The target is a bacteriocin immunity protein from Lacticaseibacillus.

Target sequence: MDISKKLSEQQQSVSDLIHELYNCLAQADDPKTKDIRESLMRAYQHIGQRDPVVVANKLANYLHFTGYNEKIKFTESELELITQISQIGQHAGLNGSYRAWYGDKSQF

Starting minibinder, which serves as the first reference: MSEEEIKKIADLIAKSVEEFYPFAALEFIKEVEEMSEKERKKVLEIFKKEGRSEEVIEQFEVFLRDLFGD

Structure prediction before any mutation:
Amino acid sequence: MDISKKLSEQQQSVSDLIHELYNCLAQADDPKTKDIRESLMRAYQHIGQRDPVVVANKLANYLHFTGYNEKIKFTESELELITQISQIGQHAGLNGSYRAWYGDKSQF
Amino acid sequence: MSEEEIKKIADLIAKSVEEFYPFAALEFIKEVEEMSEKERKKVLEIFKKEGRSEEVIEQFEVFLRDLFGD
Repeated sequence: MDISKKLSEQQQSVSDLIHELYNCLAQADDPKTKDIRESLMRAYQHIGQRDPVVVANKLANYLHFTGYNEKIKFTESELELITQISQIGQHAGLNGSYRAWYGDKSQF
Repeated sequence: MSEEEIKKIADLIAKSVEEFYPFAALEFIKEVEEMSEKERKKVLEIFKKEGRSEEVIEQFEVFLRDLFGD
């Protein structure tokens, strides 16, 4: 139980995108997206303790890999949210961009 | 957690679903993690007693499965 730290503007932006994507996937309740929904929860819980650009980068790579591997057909709205997350993560795209741990929820 | 706290959290969750479609469950992770299984079932009972929509109940159940693996 620590005193909550207020989110930076960029942490808040990534947090909002994570939240919106979770809501879309949870409403559909497709079993194929359960691991993604759990990963979104973990990212949401930890965003205040992490670099938001790094989180967005790792999350976008994870979503693309898992979506492909599990043959998930994201809706147009979900793809737009994933794209926005990816765009934030590309700004971490200094040389030495982070590599996602494919399919691994623990990176979040 | 007291019954009054449980009801307060239940009401906030239900309002979240009713006013913000899609459901904004992630804001309540910490509060729900602190609940026992019995307390979580009491939240569901409160939704039913207050006549909340089936969507409120269904979205909370999805949230619980995602959070606890139930």

Every structure and binding outcome here is a prediction from a modeled interface, not a measurement.

What happens when the binder takes L26→W, V62→R and D66→R together? L26 nestles among the target's H19, Y22, M41 and Y44, and V62 rests on its A26 and D29. D66 hydrogen-bonds to target Y22, touches M41 and forms salt bridges with K34 and R37. The variant scores far below the reference, and no reliable complex emerges. Arginine beside two positive target residues could be repelled, and the other larger side chains could crowd the interface, but these effects cannot be separated here.

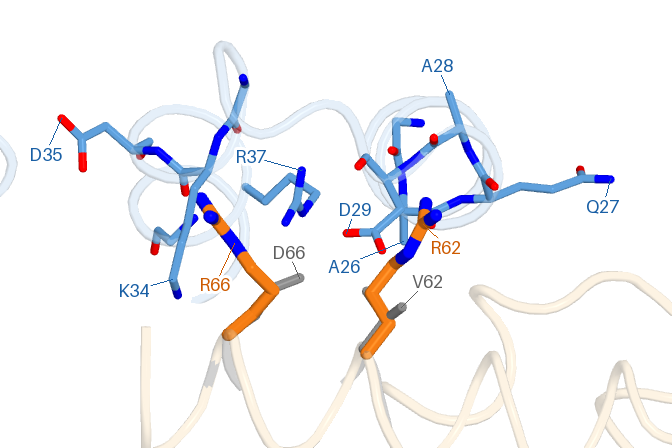
D66→R and V62→R overlaid on the reference pose near target A26, D29, K34 and R37, with old side chains gray, new ones orange and target residues blue. Here and below, any dashes link polar atoms that lie close in one sampled model; the discussion ignores those that don't recur across predictions.

How does Q59→Y fare? This glutamine, on the binder's fourth helix, only grazes target A26 and Q27. The mutation is predicted to be very harmful, leaving the binder without a well-defined placement. A lightly touching position can still be selective, and a rigid aromatic ring may fit this edge poorly.

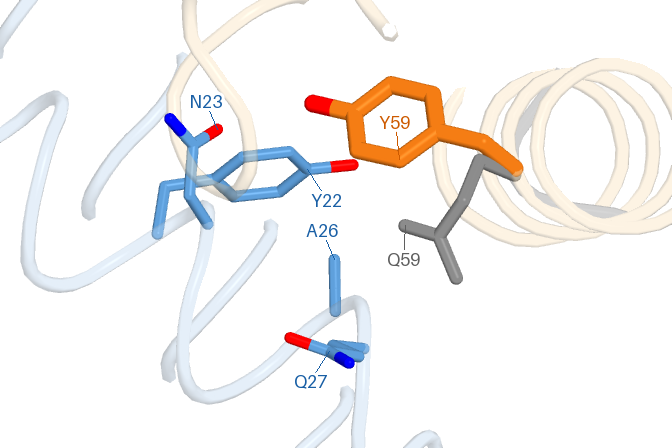
Q59→Y overlaid on the reference pose beside target Y22, N23, A26 and Q27.

Does reversing a charge with K30→D matter? K30 sits on the binder's second helix and has no lasting contact with the target. The change is expected to enhance affinity, and this variant becomes the reference. D30 hydrogen-bonds to target Q45, which the binder's I29 and E33 also contact. The short carboxylate seems well placed to accept a bond from the glutamine's amide.

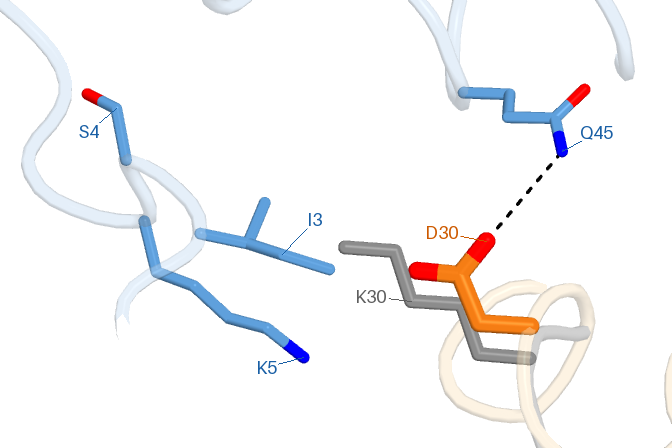
K30→D with target Q45, I3, S4 and K5.

What about V62→M, which replaces the fourth-helix valine lying against target A26 and D29? This variant is expected to be a much weaker binder. Its position on the target is uncertain, so new contacts cannot be assigned. Methionine is still nonpolar, but it is longer and more flexible, which suggests that valine's compact shape matters.

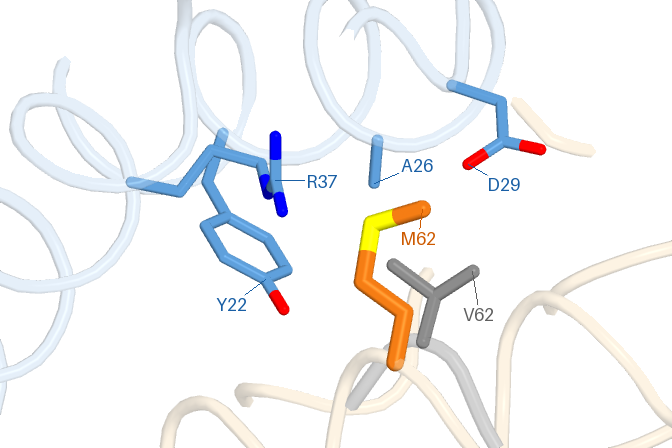
V62→M among target Y22, A26, D29 and R37.

What does E27→R do on the second helix, where the glutamate brushes target H19 and Y44? It is predicted to be harmless but brings no gain, so the reference stays. Arginine skims the same residues just as lightly. Apparently neither side chain engages them closely enough for its charge to matter much.

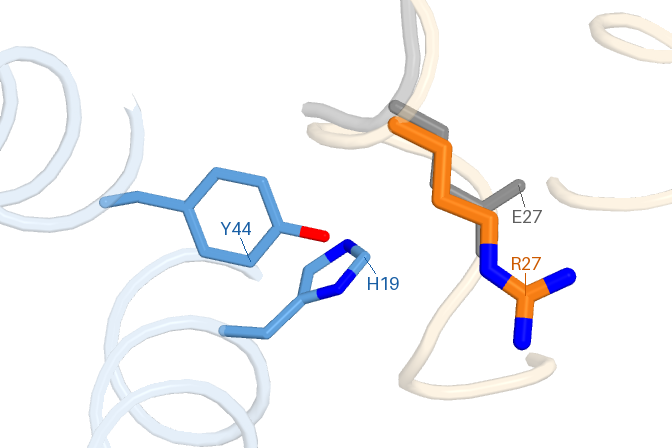
E27→R beside target H19 and Y44.

How does the binder respond to the smaller side chains of F20→V, F23→V and V62→G? In the loop before the second helix, F20 makes no sustained target contact, while F23 leans on target H19. V62 meets target A26 and D29. The combination scores below the reference. V20 stays out of contact, V23 only grazes target N23, and G62 loses the valine's contacts. Lost packing is a plausible cause, and glycine may also loosen the helix, though no single mutation can be blamed.

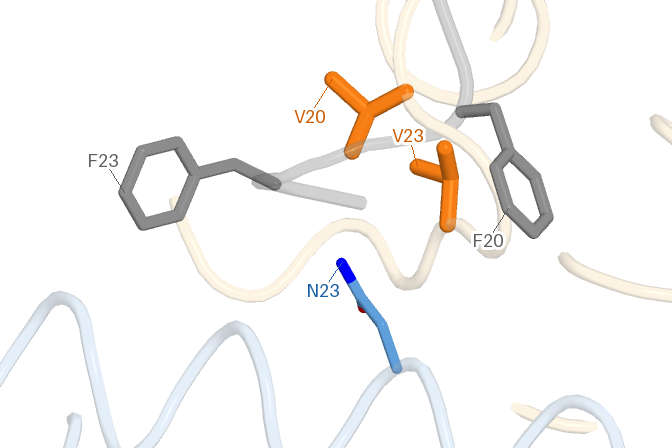
F23→V and F20→V with target N23, with the old binder overlaid on the new pose.

What comes of combining F23→N, D66→E and D70→Q? In the current reference, F23 touches target H19, D66 bonds to target Y22 and R37 while resting against M41, and the terminal D70 just reaches target K34. The set is expected to reduce affinity sharply, and it yields no dependable binding geometry. Glutamate keeps the charge at 66 but may carry it past its partners. The other two mutations could contribute as well.

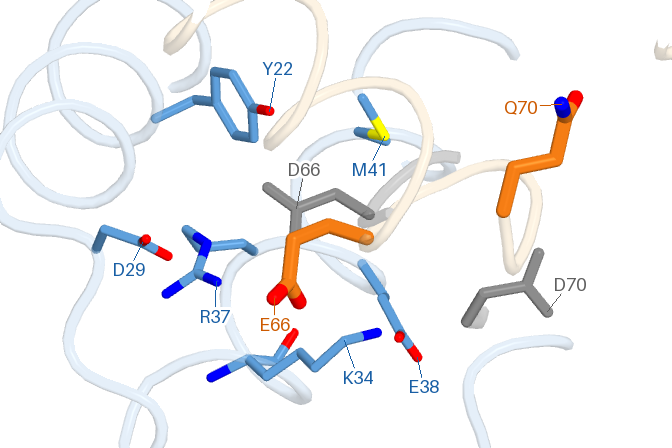
D66→E and D70→Q overlaid on the reference pose near target Y22, K34, R37 and M41.

How does L26→Y, made alone, suit the patch of target H19, Y22, M41 and Y44 that holds the leucine? The swap is predicted to be severely harmful, and the binder cannot be placed with confidence. Although the patch is rich in aromatic rings, it may have no room for another. That would also fit the earlier variant containing tryptophan here.

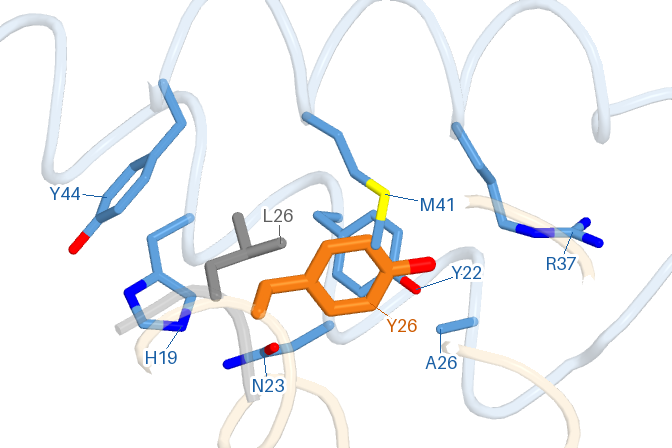
L26→Y overlaid on the reference pose among target H19, Y22, M41 and Y44.

Does F20→L make a difference at a loop position with no regular partner on the target? The variant scores about level with the reference and is not kept. Leucine finds no partner either, so exchanging one hydrophobic side chain for another here probably leaves the interface as it was.

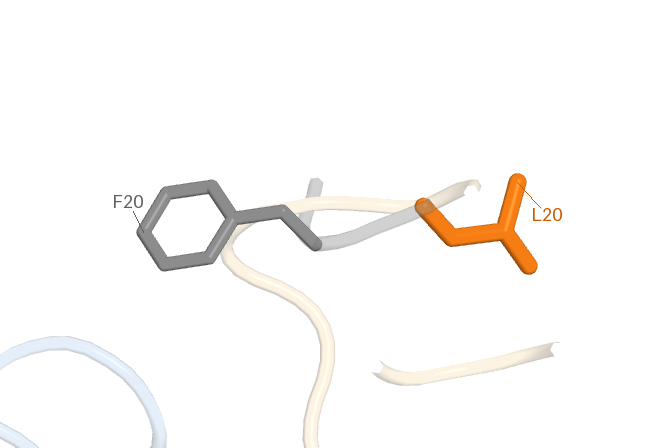
F20→L with the old binder overlaid on the new pose and no target residue near enough to draw.

What is the effect of pairing A24→L with R65→M? A24, on the second helix, makes a backbone hydrogen bond with target H19. R65, on the fourth, has a salt bridge to target D29 and a backbone hydrogen bond with K34. The pair is expected to reduce affinity. L24 makes only glancing contact with H19, while M65 keeps the bond with K34 but has no charge to offer D29. Either lost interaction could account for the decline.

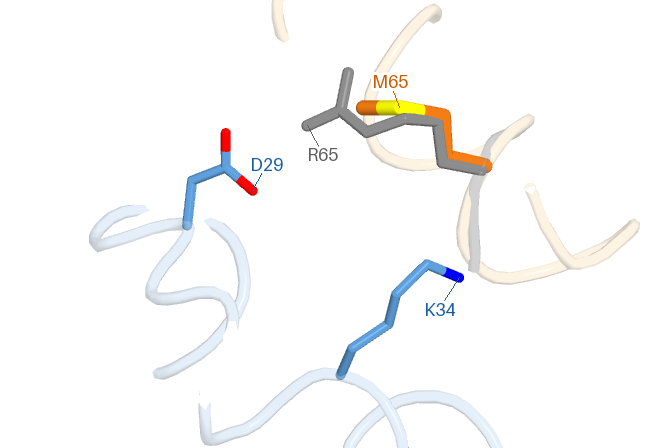
R65→M with target D29 and K34.

What if the fourth helix carries both Q59→R and F63→L? Q59 lightly touches target A26 and Q27, and F63 lies against target M41. Together they are predicted to be harmless, with no clear benefit, and the reference is unchanged. R59 hydrogen-bonds to the backbone of A26 and Q27 and rests on Q27, whereas L63 only skims target Y22 and M41. Elsewhere, binder Y21 gains contact with target Q27, and binder A25 with target Y22 and N23. These additions may offset the thinner packing at M41.

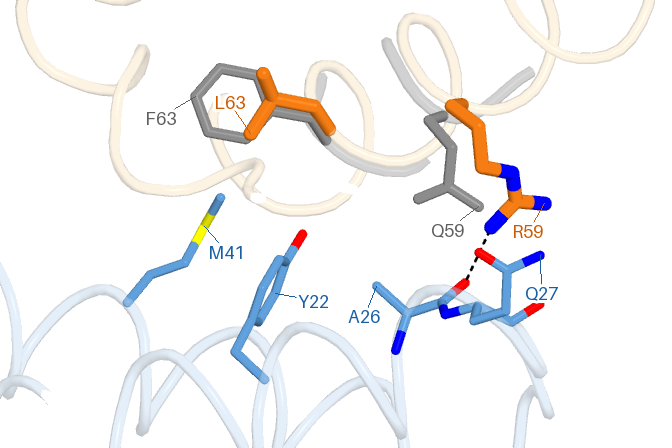
Q59→R and F63→L near target Y22, A26, Q27 and M41.

How does the polar substitution V62→N play out where valine meets target A26 and D29? It scores far below the reference, with no trustworthy arrangement of the complex. Asparagine is close to valine in size, so bulk alone is an unlikely explanation. Taken with the methionine result, this points to a need for a side chain that is both compact and nonpolar.

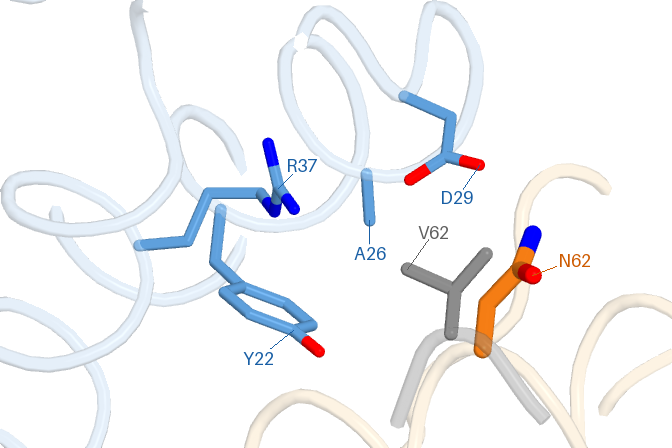
V62→N among target Y22, A26, D29 and R37.

What follows from F63→I and L67→F? Both original residues press on target M41 from the fourth helix, and L67 also makes a backbone hydrogen bond with target R42. The result is expected to be a far weaker binder, and its contacts cannot be read reliably. Both positions remain hydrophobic, so the trouble may lie in shape, either from branching close to the backbone at 63 or from the added ring at 67.

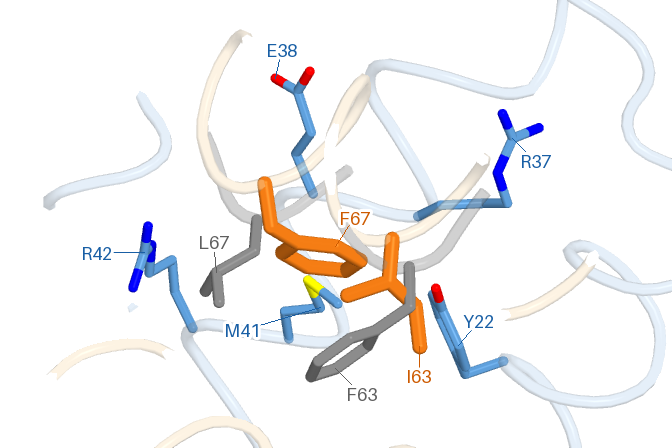
L67→F and F63→I overlaid on the reference pose near target Y22, M41 and R42.

Where do A24→F, E27→N and V62→K lead? A24 has its backbone bond with target H19, E27 brushes target H19 and Y44, and V62 sits against target A26 and D29. The trio is predicted to be highly harmful and gives no settled binding mode. A long, charged lysine runs against the apparent preference at 62, although the changes at 24 and 27 may share responsibility.

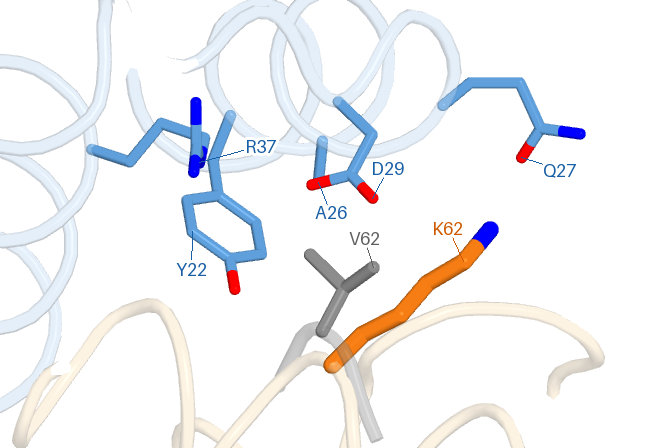
V62→K beside target Y22, A26, Q27, D29 and R37.

Do F20→N and K38→E change anything? Neither the loop phenylalanine nor the lysine on the binder's third helix is in steady contact with the target. This variant scores above the reference and takes its place, with D30 retained. The new residues make no steady contacts either, so the contacts do not explain the gain. A more polar loop or a shift in overall charge might act indirectly.

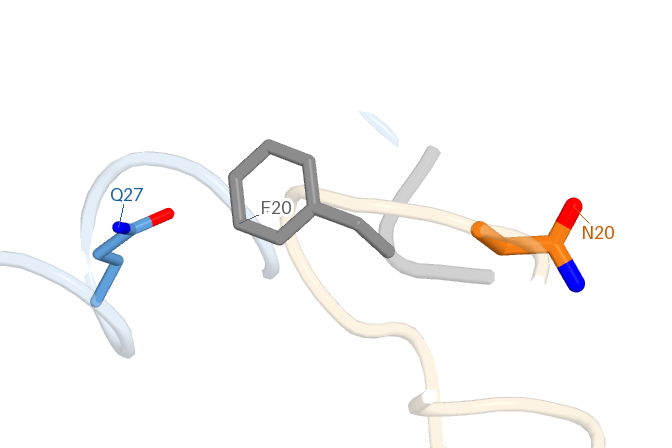
F20→N with target Q27.

What happens with N20→D, E58→K and D70→Q? Binder N20 and the fourth helix's E58 have no stable target partners, and D70 only grazes target K34. The combination is expected to enhance affinity greatly and becomes the reference. D20 remains out of contact, K58 lightly touches target Q27, and Q70 makes a backbone hydrogen bond with K34.

Other contacts shift too. Binder F23 gains a backbone bond with target H19 and Q59 settles against target Q27, while P22 loses a backbone bond with target N23 and D66 stops packing against target M41. The benefit may come from a small reseating of the binder, but it cannot be credited to one mutation. D70→Q was also part of an earlier variant that scored far below its reference.

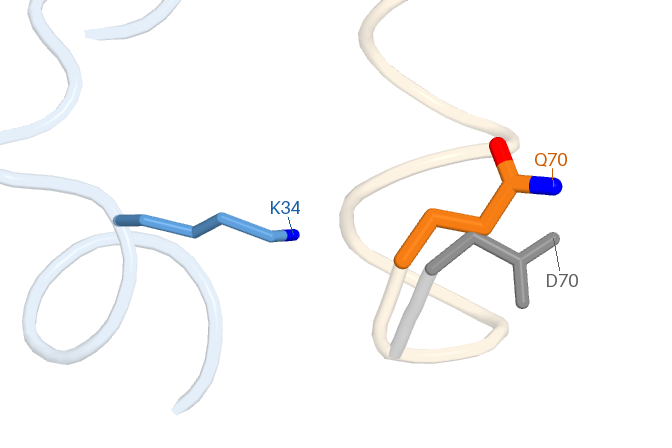
D70→Q beside target K34.

What does D66→R do by itself? The aspartate now rests against target Y22 and R37, hydrogen-bonding to Y22 and forming salt bridges with K34 and R37. The mutation is predicted to be very harmful, and no convincing complex forms in the model. Putting a long, positive side chain between two positive target residues probably turns attraction into repulsion.

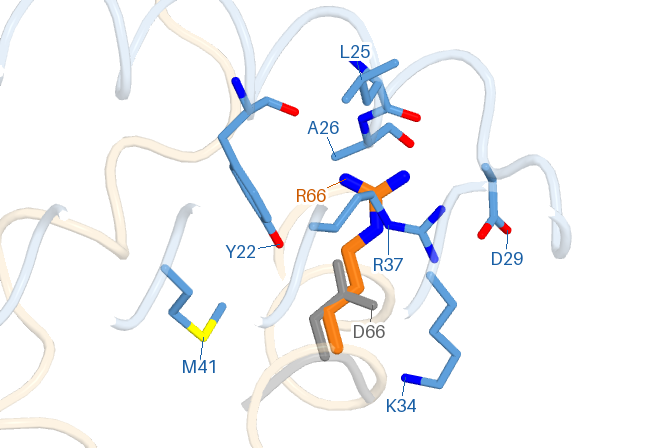
D66→R overlaid on the reference pose near target Y22, K34, R37 and M41.

How does D66→Y compare, placing a neutral ring where aspartate engages target Y22, K34 and R37? It scores far below the reference, and the binder's placement becomes uncertain. Tyrosine can form hydrogen bonds but cannot replace the salt bridges, and it needs much more room. Simply avoiding a positive charge here appears insufficient.

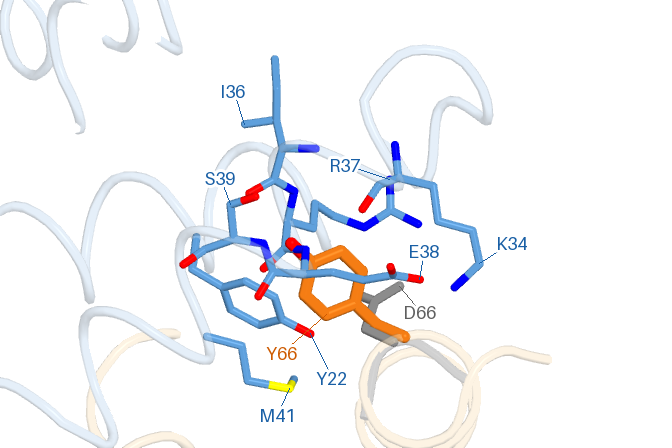
D66→Y overlaid on the reference pose near target Y22, K34, R37 and E38.

What about the chemically conservative pair I29→L and D66→E? I29, on the second helix, lies against target M41 and Q45, while D66 holds its bonds to target Y22, K34 and R37. The variant is expected to be a much weaker binder, with no reliable pose to inspect. Both variants containing E66 fare badly, which suggests that reach matters as well as charge. Neither isolates that mutation, however, and leucine's different branching at 29 could also be costly.

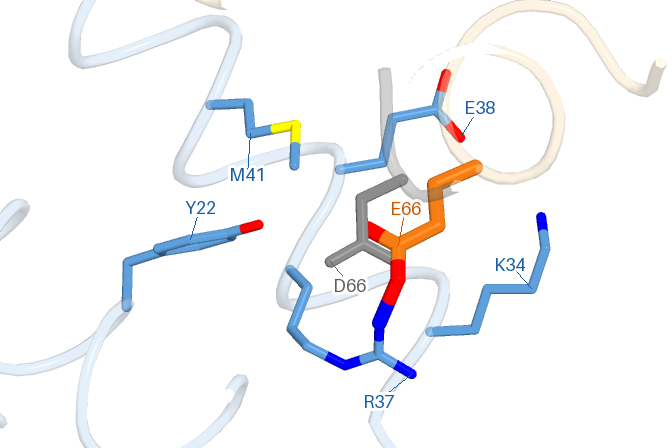
D66→E among target Y22, K34, R37, E38 and M41.

The best design overall carries F20→D, K30→D, K38→E, E58→K and D70→Q relative to the start. It is expected to be a far stronger binder than the starting design, and its interface is modeled with confidence.

Final sequence: MSEEEIKKIADLIAKSVEEDYPFAALEFIDEVEEMSEEERKKVLEIFKKEGRSEEVIKQFEVFLRDLFGQ

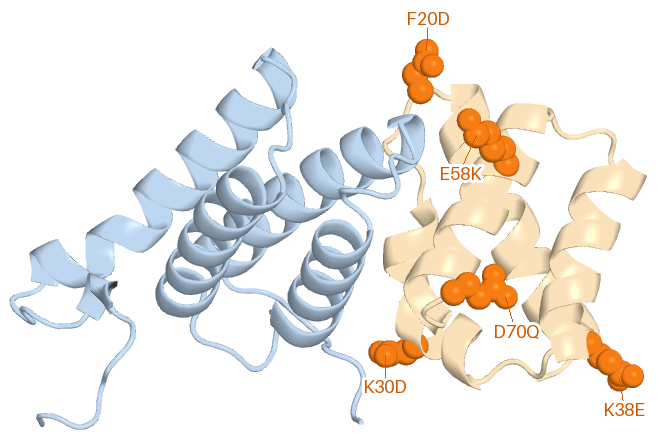
The whole final complex, with the target pale blue, the binder pale orange and the side chains that differ from the start as orange spheres.

For this target, the predictions favor a closely fitted nonpolar center built from the binder's second and fourth helices. L26 fills the patch formed by target H19, Y22, M41 and Y44, while I29, F63 and L67 gather around target M41. A compact, nonpolar valine at 62 suits the spot beside target A26 and D29.

Around that center, they favor matched polar partners. Aspartate at binder position 66 has the strongest support, engaging target Y22, K34 and R37. R65 pairs with target D29, D30 and E33 hydrogen-bond to target Q45, and E33 also forms a salt bridge with target R42. Backbone hydrogen bonds link F23 to target H19 and N23, and Q70 to target K34. The binder's D20, E38, K58 and Q70 are favored only as parts of combinations, so their individual value is unknown.

The predictions argue against aromatic rings at 26, tyrosine at 59, longer or polar side chains at 62, and positive or bulky residues at 66. Grouped mutations also suggest caution about lengthening D66 to glutamate, removing the charge at 65, or reshaping the side chains around target M41. The favored approach is to preserve the fitted center and adjust the polar residues at its rim and beyond.